# Side-chain swaps in an antibody Fv against a DUF1934 protein

The target was a DUF1934 domain-containing protein from *Streptococcus sanguinis*.

Target sequence: MAKIKIISLDDTDNIIIQIGDKKLEAMISVALYNLKEGEEYDAELTFYMFGDFKLQLAANERYDITHIENYSYAITGKMIDSETIDVGFSISSEWLADYSYLVGQYVTCKLDRLEVNFL

Starting Fv, with its heavy chain (HC) and light chain (LC) each numbered sequentially: VH: EVQLVQSGAEVKKPGESLKISCKGSGYLGKNFWLGWVRQMPGKGLEWMGDILLYNSKTTYSEKFKVQVTISADKSISTAYLQWSSLKASDTAMYYCARIAFDYRRGTRTRLYYWGQGTLVTVSS VL: DIVMTQTPLSLSVTPGQPASISCRSSQSLLLSSGDTYLHWYLQKPGQSPQLLIYKVSNRKSGVPDRFSGSGSGTDFTLKISRVEAEDVGVYYCSQGSDPPFTFGQGTKVEIK

Backbone model:
Amino acid sequence: MAKIKIISLDDTDNIIIQIGDKKLEAMISVALYNLKEGEEYDAELTFYMFGDFKLQLAANERYDITHIENYSYAITGKMIDSETIDVGFSISSEWLADYSYLVGQYVTCKLDRLEVNFL
Amino acid sequence: EVQLVQSGAEVKKPGESLKISCKGSGYLGKNFWLGWVRQMPGKGLEWMGDILLYNSKTTYSEKFKVQVTISADKSISTAYLQWSSLKASDTAMYYCARIAFDYRRGTRTRLYYWGQGTLVTVSS
Amino acid sequence: DIVMTQTPLSLSVTPGQPASISCRSSQSLLLSSGDTYLHWYLQKPGQSPQLLIYKVSNRKSGVPDRFSGSGSGTDFTLKISRVEAEDVGVYYCSQGSDPPFTFGQGTKVEIK
């Protein structure tokens, strides 16, 4: 879960959120209640992969999230459990399951689509 | 956007049961709205109902509410349309479609990505 | 339920000429949010319907700019500035402002 502020909504699955000092474009995967621009929520940040997923040790111990294109990002952070990378906020995914041996390490990957769940 | 793939054409007799499917492929995973639309031969389009795969929340048109059952299996990204007892008047093309949702108003807005259709023929 | 009424139900057009299809709703489609969920679909022969125009006037990505939508309240129009052979099929207007979704009867467009 991460605390986010909704910056922009329209009548699609597209959302722009603010978390800390970062603005991120993402796709709403599910929302179980109505959402309002400008309001804060506890939300689950996840990702989806269209292609092969690779998780590698990071060269430096840092937190970073950098926009590539569309909903795709490059991230660097600490793998804090078998499903979660901390990049200053938590991003969770089942795609991390095969990399449990990297828990406790700083890792880097490309994610194809950043997603937000409002449960 | 990703493909919606429907089950194959069906030829049935009145009184038989039928369950047809609509599977989202690719990144659709587990959390989207799917709707069902009927097109009778030579006729227009009729919305039948829809379902949110995540929790199986279902909405029906009053016309179809007692005639069909809409269900889902989110683990395989699949929605179903089911009849317990077919009639000849059920002969039609059945489409599934992904529904755009306005999260600000909590309402469905349009059908924007359609499956290929499933032709159901009911004859004696 | 909102009744959607299309006119004409059939249209035969010389290639290169304009075409216009009217759609009327039984009640206003304008919401308090300012949105109007009036959409146009094209079903080409032997194909599934496909979204053409959404929210009155917005073309879906990949739709040629010879297609345009206009209107407000209860009266809406789809225009094709220059009809091409690939434009044949049945055009449906639809509303998503008030459940359930409802469709017009369809307008069949043919080349003569």

All structures and effects on binding described here were computed, not measured.

## 1. LC K55Y

With LC K55Y, in CDR-L2, the predicted interaction with the target suffered. LC Lys55 had rested against target Asp11 and formed a salt bridge with it. The variant could not be placed reliably on the target, so its contacts were unknown, but a neutral tyrosine could not have replaced that charge pairing. The starting design remained the reference, the best design so far.

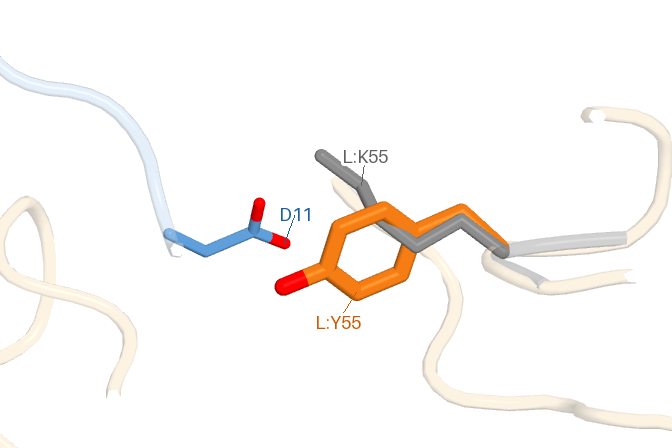
LC K55Y laid onto the earlier pose beside target Asp11, with the old side chain gray, the new one orange and the target blue. Throughout, dashed lines are the polar contacts of just the one model drawn; some don't hold up in repeat predictions, and the text doesn't count them.

## 2. LC K55H

LC K55H put histidine at the same position, and modelled binding deteriorated relative to the reference. Again no dependable pose emerged. Histidine is shorter than lysine and mostly uncharged at neutral pH, which probably made it a poor partner for target Asp11. LC Lys55 stayed.

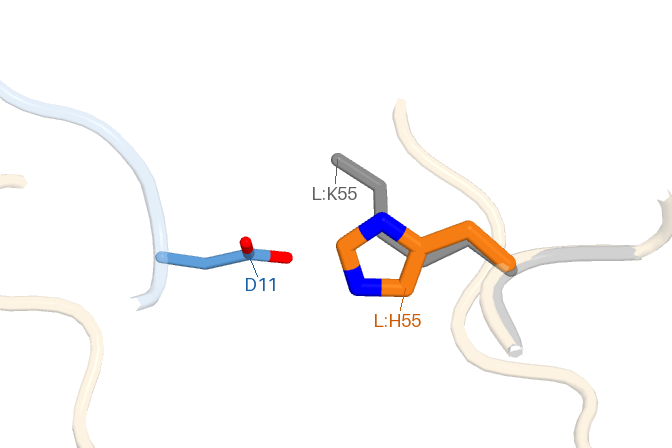
LC K55H laid onto the earlier pose, with target Asp11.

## 3. HC K30R

Set against the reference, HC K30R in CDR-H1 was predicted to be better. Lysine had only grazed target Glu94, and arginine brushed both Glu94 and Tyr48. Meanwhile, HC Tyr27 stopped packing against target Tyr48, as did LC Lys55 against target Asp11. These contacts did not explain the gain. The variant became the reference.

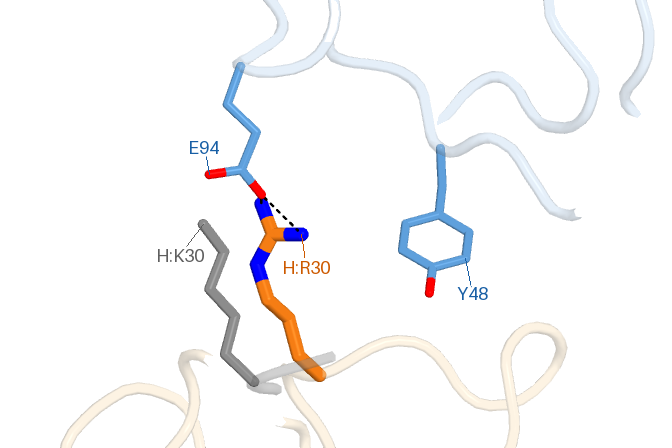
HC K30R with target Tyr48 and Glu94.

## 4. HC N31F

Next door, HC N31F benefited the computed interaction. Asparagine had hydrogen-bonded to target Ser29. Phenylalanine lay against target Val30 and Ala31, while its backbone bonded to that of Ser29.

HC Arg30 also gained a backbone bond to target Ser29, and HC Tyr27 recovered target Tyr48 and hydrogen-bonded to Glu115. An aromatic ring on this small hydrophobic patch may have seated the whole loop better, outweighing the loss of HC Arg98's salt bridge to target Asp13 and HC Tyr103's packing against target Leu35. The swap was kept.

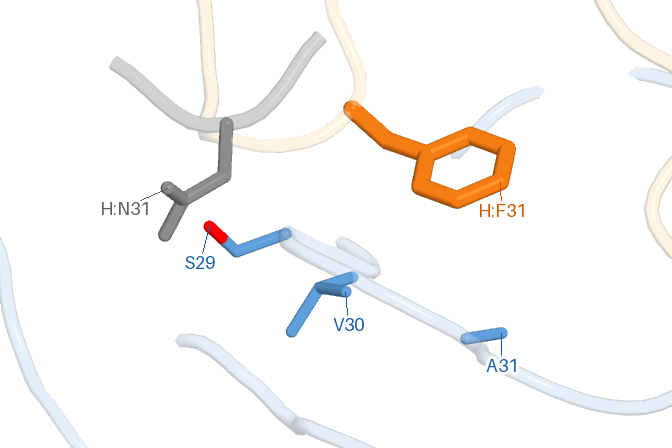
HC N31F with target Ser29, Val30 and Ala31.

## 5. HC D102K

HC D102K reversed a charge in CDR-H3, and predicted binding deteriorated sharply. HC Asp102 had sat against target Asp11, where a lysine might seem more suitable, yet the variant had no trustworthy pose. The contacts left this unexplained, though aspartate may have helped shape its own arginine-rich loop. The swap was dropped.

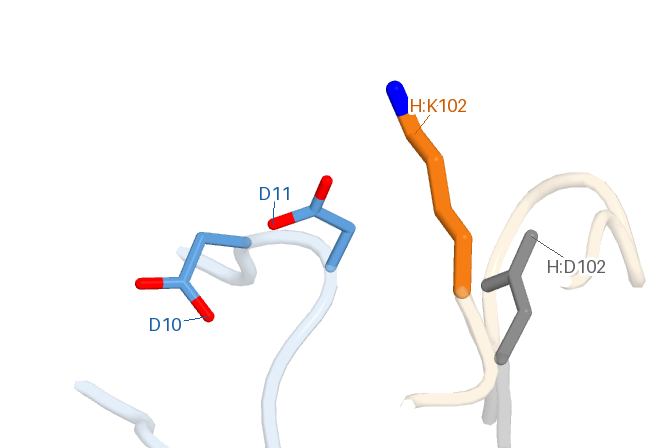
HC D102K with target Asp10 and Asp11.

## 6. LC D35N

LC D35N, in CDR-L1, came out far worse than the reference in the prediction. LC Asp35 had been close to the similarly charged target Asp11. Neutralizing it might have eased repulsion, but the variant could not be positioned with confidence. Perhaps the aspartate organized nearby basic residues of the antibody; its target contact alone offered no explanation. It was retained.

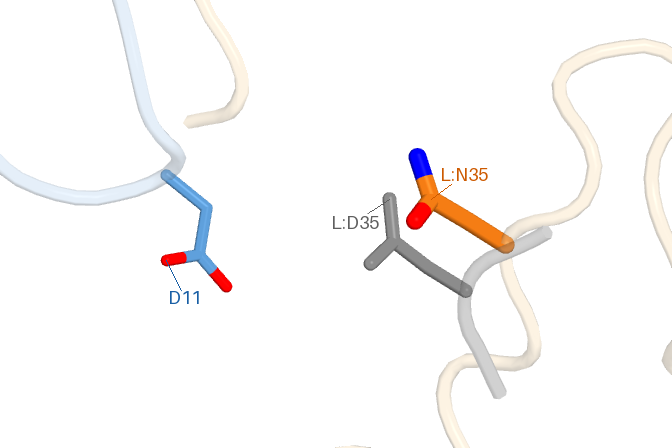
LC D35N with target Asp11.

## 7. HC R30K

When HC R30K restored the original lysine, the modelled interaction suffered. In the reference, which now included HC Phe31, HC Arg30 was well engaged: it formed a salt bridge with target Glu44, hydrogen-bonded to Asn117, leaned on Val30 and held Ser29 through its backbone. Lysine made no lasting contact. Charge alone therefore seemed insufficient without arginine's reach and broad hydrogen-bonding group. Arginine stayed.

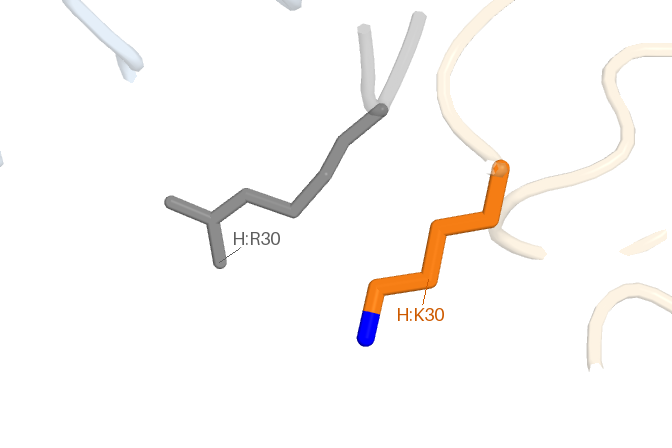
HC R30K, with the old binder laid onto the new pose and no target residue near enough to draw.

## 8. HC R104K

With HC R104K in CDR-H3, computed binding fell far below that of the reference. Arginine had stretched along target Leu9, Asp10 and Asp11. Lysine kept Leu9 but formed a salt bridge with target Glu37.

HC Arg98 and HC Arg110 gained salt bridges to target Asp13 and Asp11, respectively, while Asp11 lost its hydrogen bond from LC Tyr37 and its proximity to LC Asp35. The new charge pairs apparently could not compensate for the disturbed fit around this acidic loop. The swap was discarded.

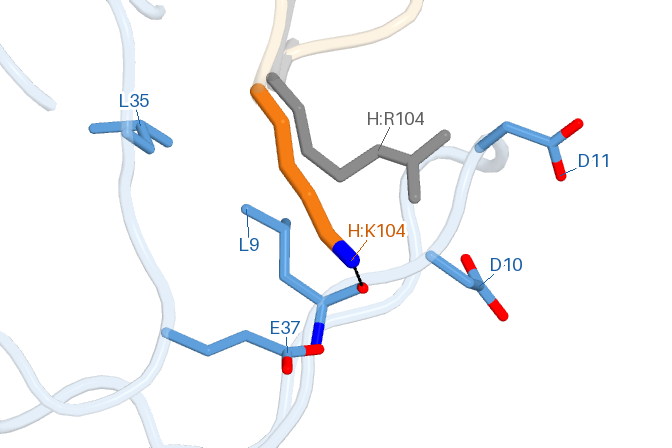
HC R104K with target Leu9, Asp10, Asp11, Leu35 and Glu37.

## 9. HC G106M

Compared with the reference, HC G106M in CDR-H3 was predicted to bind better. Glycine had offered only a backbone hydrogen bond to target Asn34, whereas methionine spread over Leu32, Tyr33 and Asn34. Its flexible, nonpolar side chain plausibly covered surface that glycine left open. HC Arg104 picked up a backbone bond to target Asn34, and HC Tyr103 regained target Leu35 but lost its hydrogen bond to Asp13. The swap was carried forward.

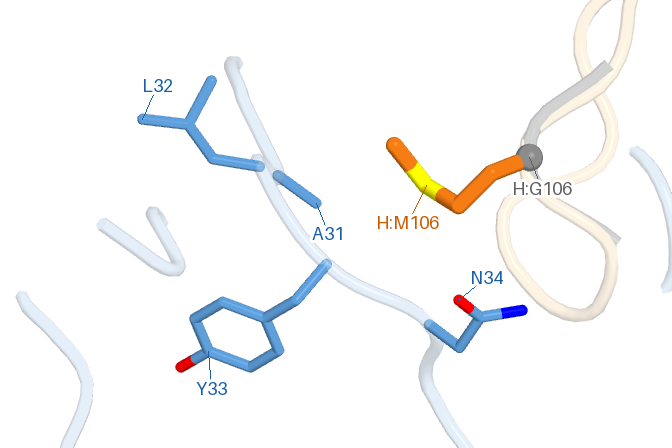
HC G106M with target Ala31, Leu32, Tyr33 and Asn34.

## 10. HC R30N

Back in CDR-H1, HC R30N weakened the predicted interaction. Short, neutral asparagine sustained none of arginine's contacts, including the salt bridge to target Glu44. HC Tyr27 also let go of target Glu115, and HC Phe31 lost its backbone bond to target Ser29, suggesting that arginine helped anchor its neighbours. The reference stood.

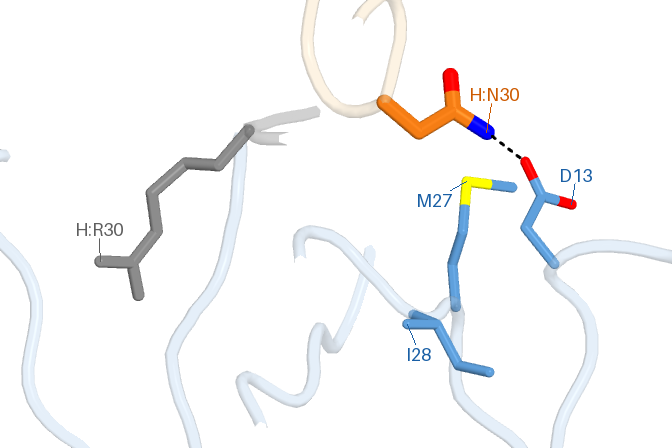
HC R30N with target Asp13, Met27 and Ile28, the old binder laid onto the new pose.

## 11. HC R30F

HC R30F placed an aromatic ring there, and modelled binding deteriorated greatly. Phenylalanine could not pair with target Glu44 and found no stable contact. HC Tyr27 came away from target Met27, Phe50 and Arg113. HC Tyr54 gained packing against target Leu119, and HC Arg98 a salt bridge to target Asp13, but these were evidently too little to offset the losses. HC Arg30 was kept.

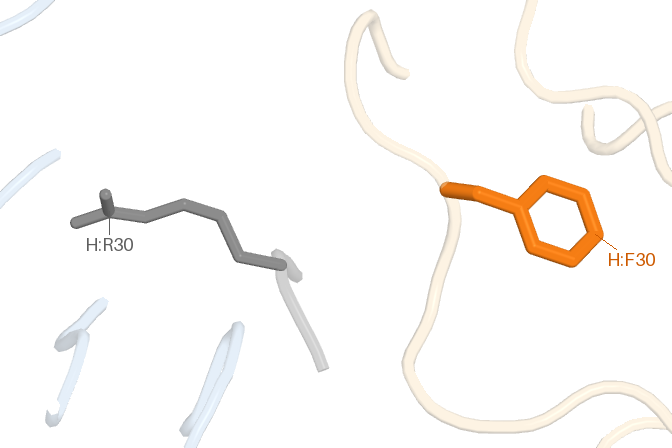
HC R30F, with the old binder laid onto the new pose and no target residue within drawing range.

## 12. LC S97A

LC S97A, in CDR-L3, was computed to be about equivalent to the reference. Neither serine nor alanine touched the target consistently, so the hydroxyl probably mattered little to the interface. The swap was not adopted.

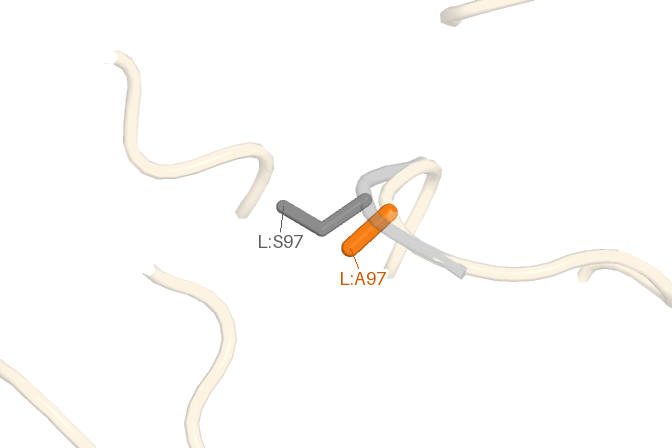
LC S97A, with no target residue close enough to show.

## 13. HC G29R

With HC G29R in CDR-H1, the predicted interaction benefited. Glycine had scarcely reached target Ser29. Arginine lay against target Asp13, Met27 and Ser29, forming a salt bridge with Asp13 and a hydrogen bond to the Ile28 backbone. Its length and charge appeared to suit a site offering both a carboxylate and a backbone acceptor.

HC Tyr103 recovered its hydrogen bond to target Asp13, while LC Lys55 lost its packing against target Asp11 but kept the salt bridge. This variant became the reference.

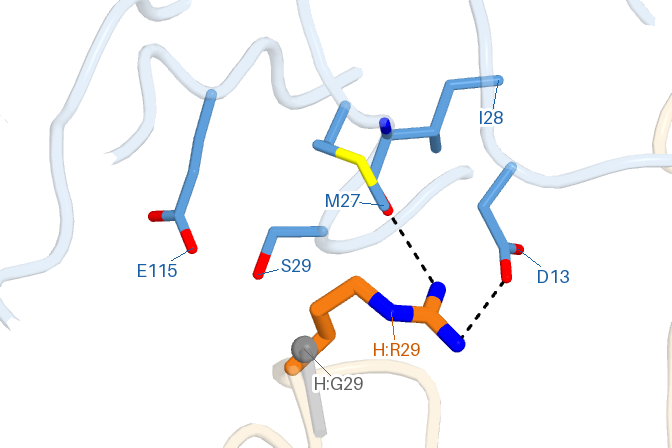
HC G29R with target Asp13, Met27, Ile28, Ser29 and Glu115.

## 14. HC L28F

The adjacent swap, HC L28F, was predicted to be far worse than the reference. Leucine had made no persistent target contact, and phenylalanine merely skimmed target Tyr48. However, HC Tyr27 lost its packing against target Glu115, and target Ser29 lost both the packing of HC Arg29 and the backbone pairing with HC Arg30. The bulkier ring may have distorted CDR-H1. Leucine stayed.

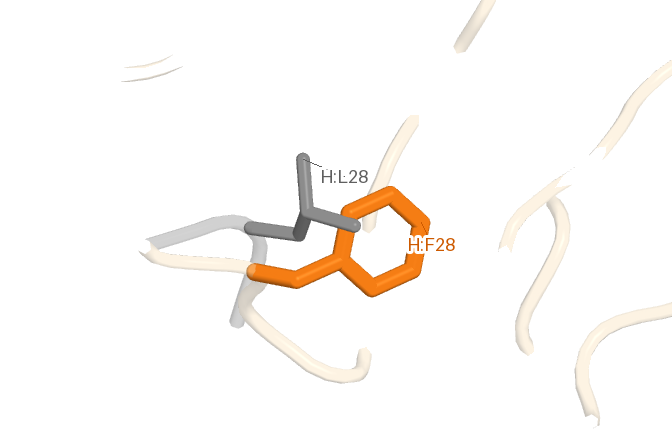
HC L28F, with no target residue near enough to draw.

## 15. LC K55I

With LC K55I in CDR-L2, the modelled interaction suffered badly. Lysine's salt bridge to target Asp11 gave way to a faint touch from nonpolar isoleucine. HC Arg110 gained a salt bridge to that aspartate, but HC Arg104 no longer packed against it, LC Tyr37 lost its hydrogen bond to it, and LC Asp35 was no longer close. As with tyrosine and histidine, losing the positive charge was the likely cause. The swap was rejected.

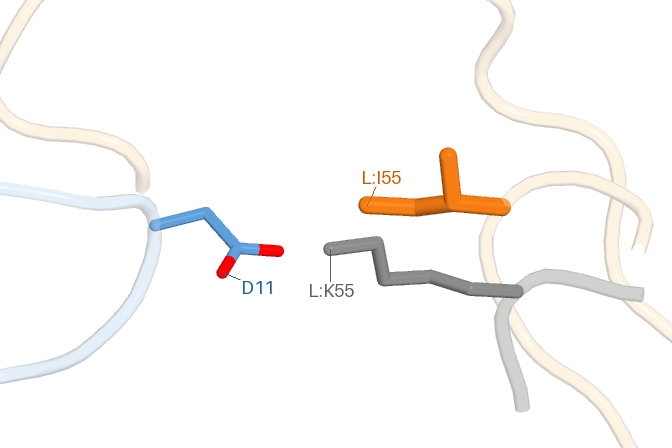
LC K55I with target Asp11.

## The final design and what the target wants

The best design was variant 13, carrying HC G29R/K30R/N31F/G106M. It was predicted to bind far better than the start, with a confidently modelled interface.

Final sequence: VH: EVQLVQSGAEVKKPGESLKISCKGSGYLRRFFWLGWVRQMPGKGLEWMGDILLYNSKTTYSEKFKVQVTISADKSISTAYLQWSSLKASDTAMYYCARIAFDYRRMTRTRLYYWGQGTLVTVSS VL: DIVMTQTPLSLSVTPGQPASISCRSSQSLLLSSGDTYLHWYLQKPGQSPQLLIYKVSNRKSGVPDRFSGSGSGTDFTLKISRVEAEDVGVYYCSQGSDPPFTFGQGTKVEIK

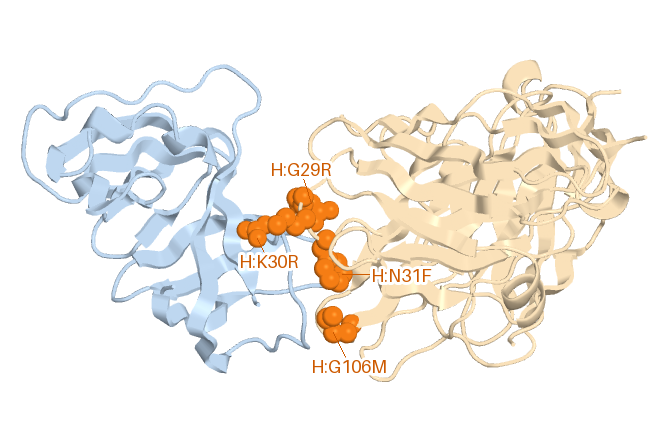
The final complex, with the target pale blue, the binder pale orange and the side chains changed by HC G29R/K30R/N31F/G106M as orange spheres.

In CDR-H1, the predictions favored arginine at HC 29 and HC 30, paired with target Asp13 and Glu44, and phenylalanine at HC 31 over target Val30 and Ala31. In CDR-H3 they favored methionine at HC 106 across target Leu32 to Asn34. HC Tyr27, HC Tyr54, HC Tyr103 and LC Tyr37 also carried the interface, although none was varied.

Around target Asp11, the predictions preferred the original mix of charges: LC Lys55 and HC Arg104 alongside HC Asp102 and LC Asp35. They argued against removing those acids merely because they faced another acid, substituting lysine for arginine at HC 30 or HC 104, neutralizing LC 55, or putting a bulky ring in place of HC Leu28.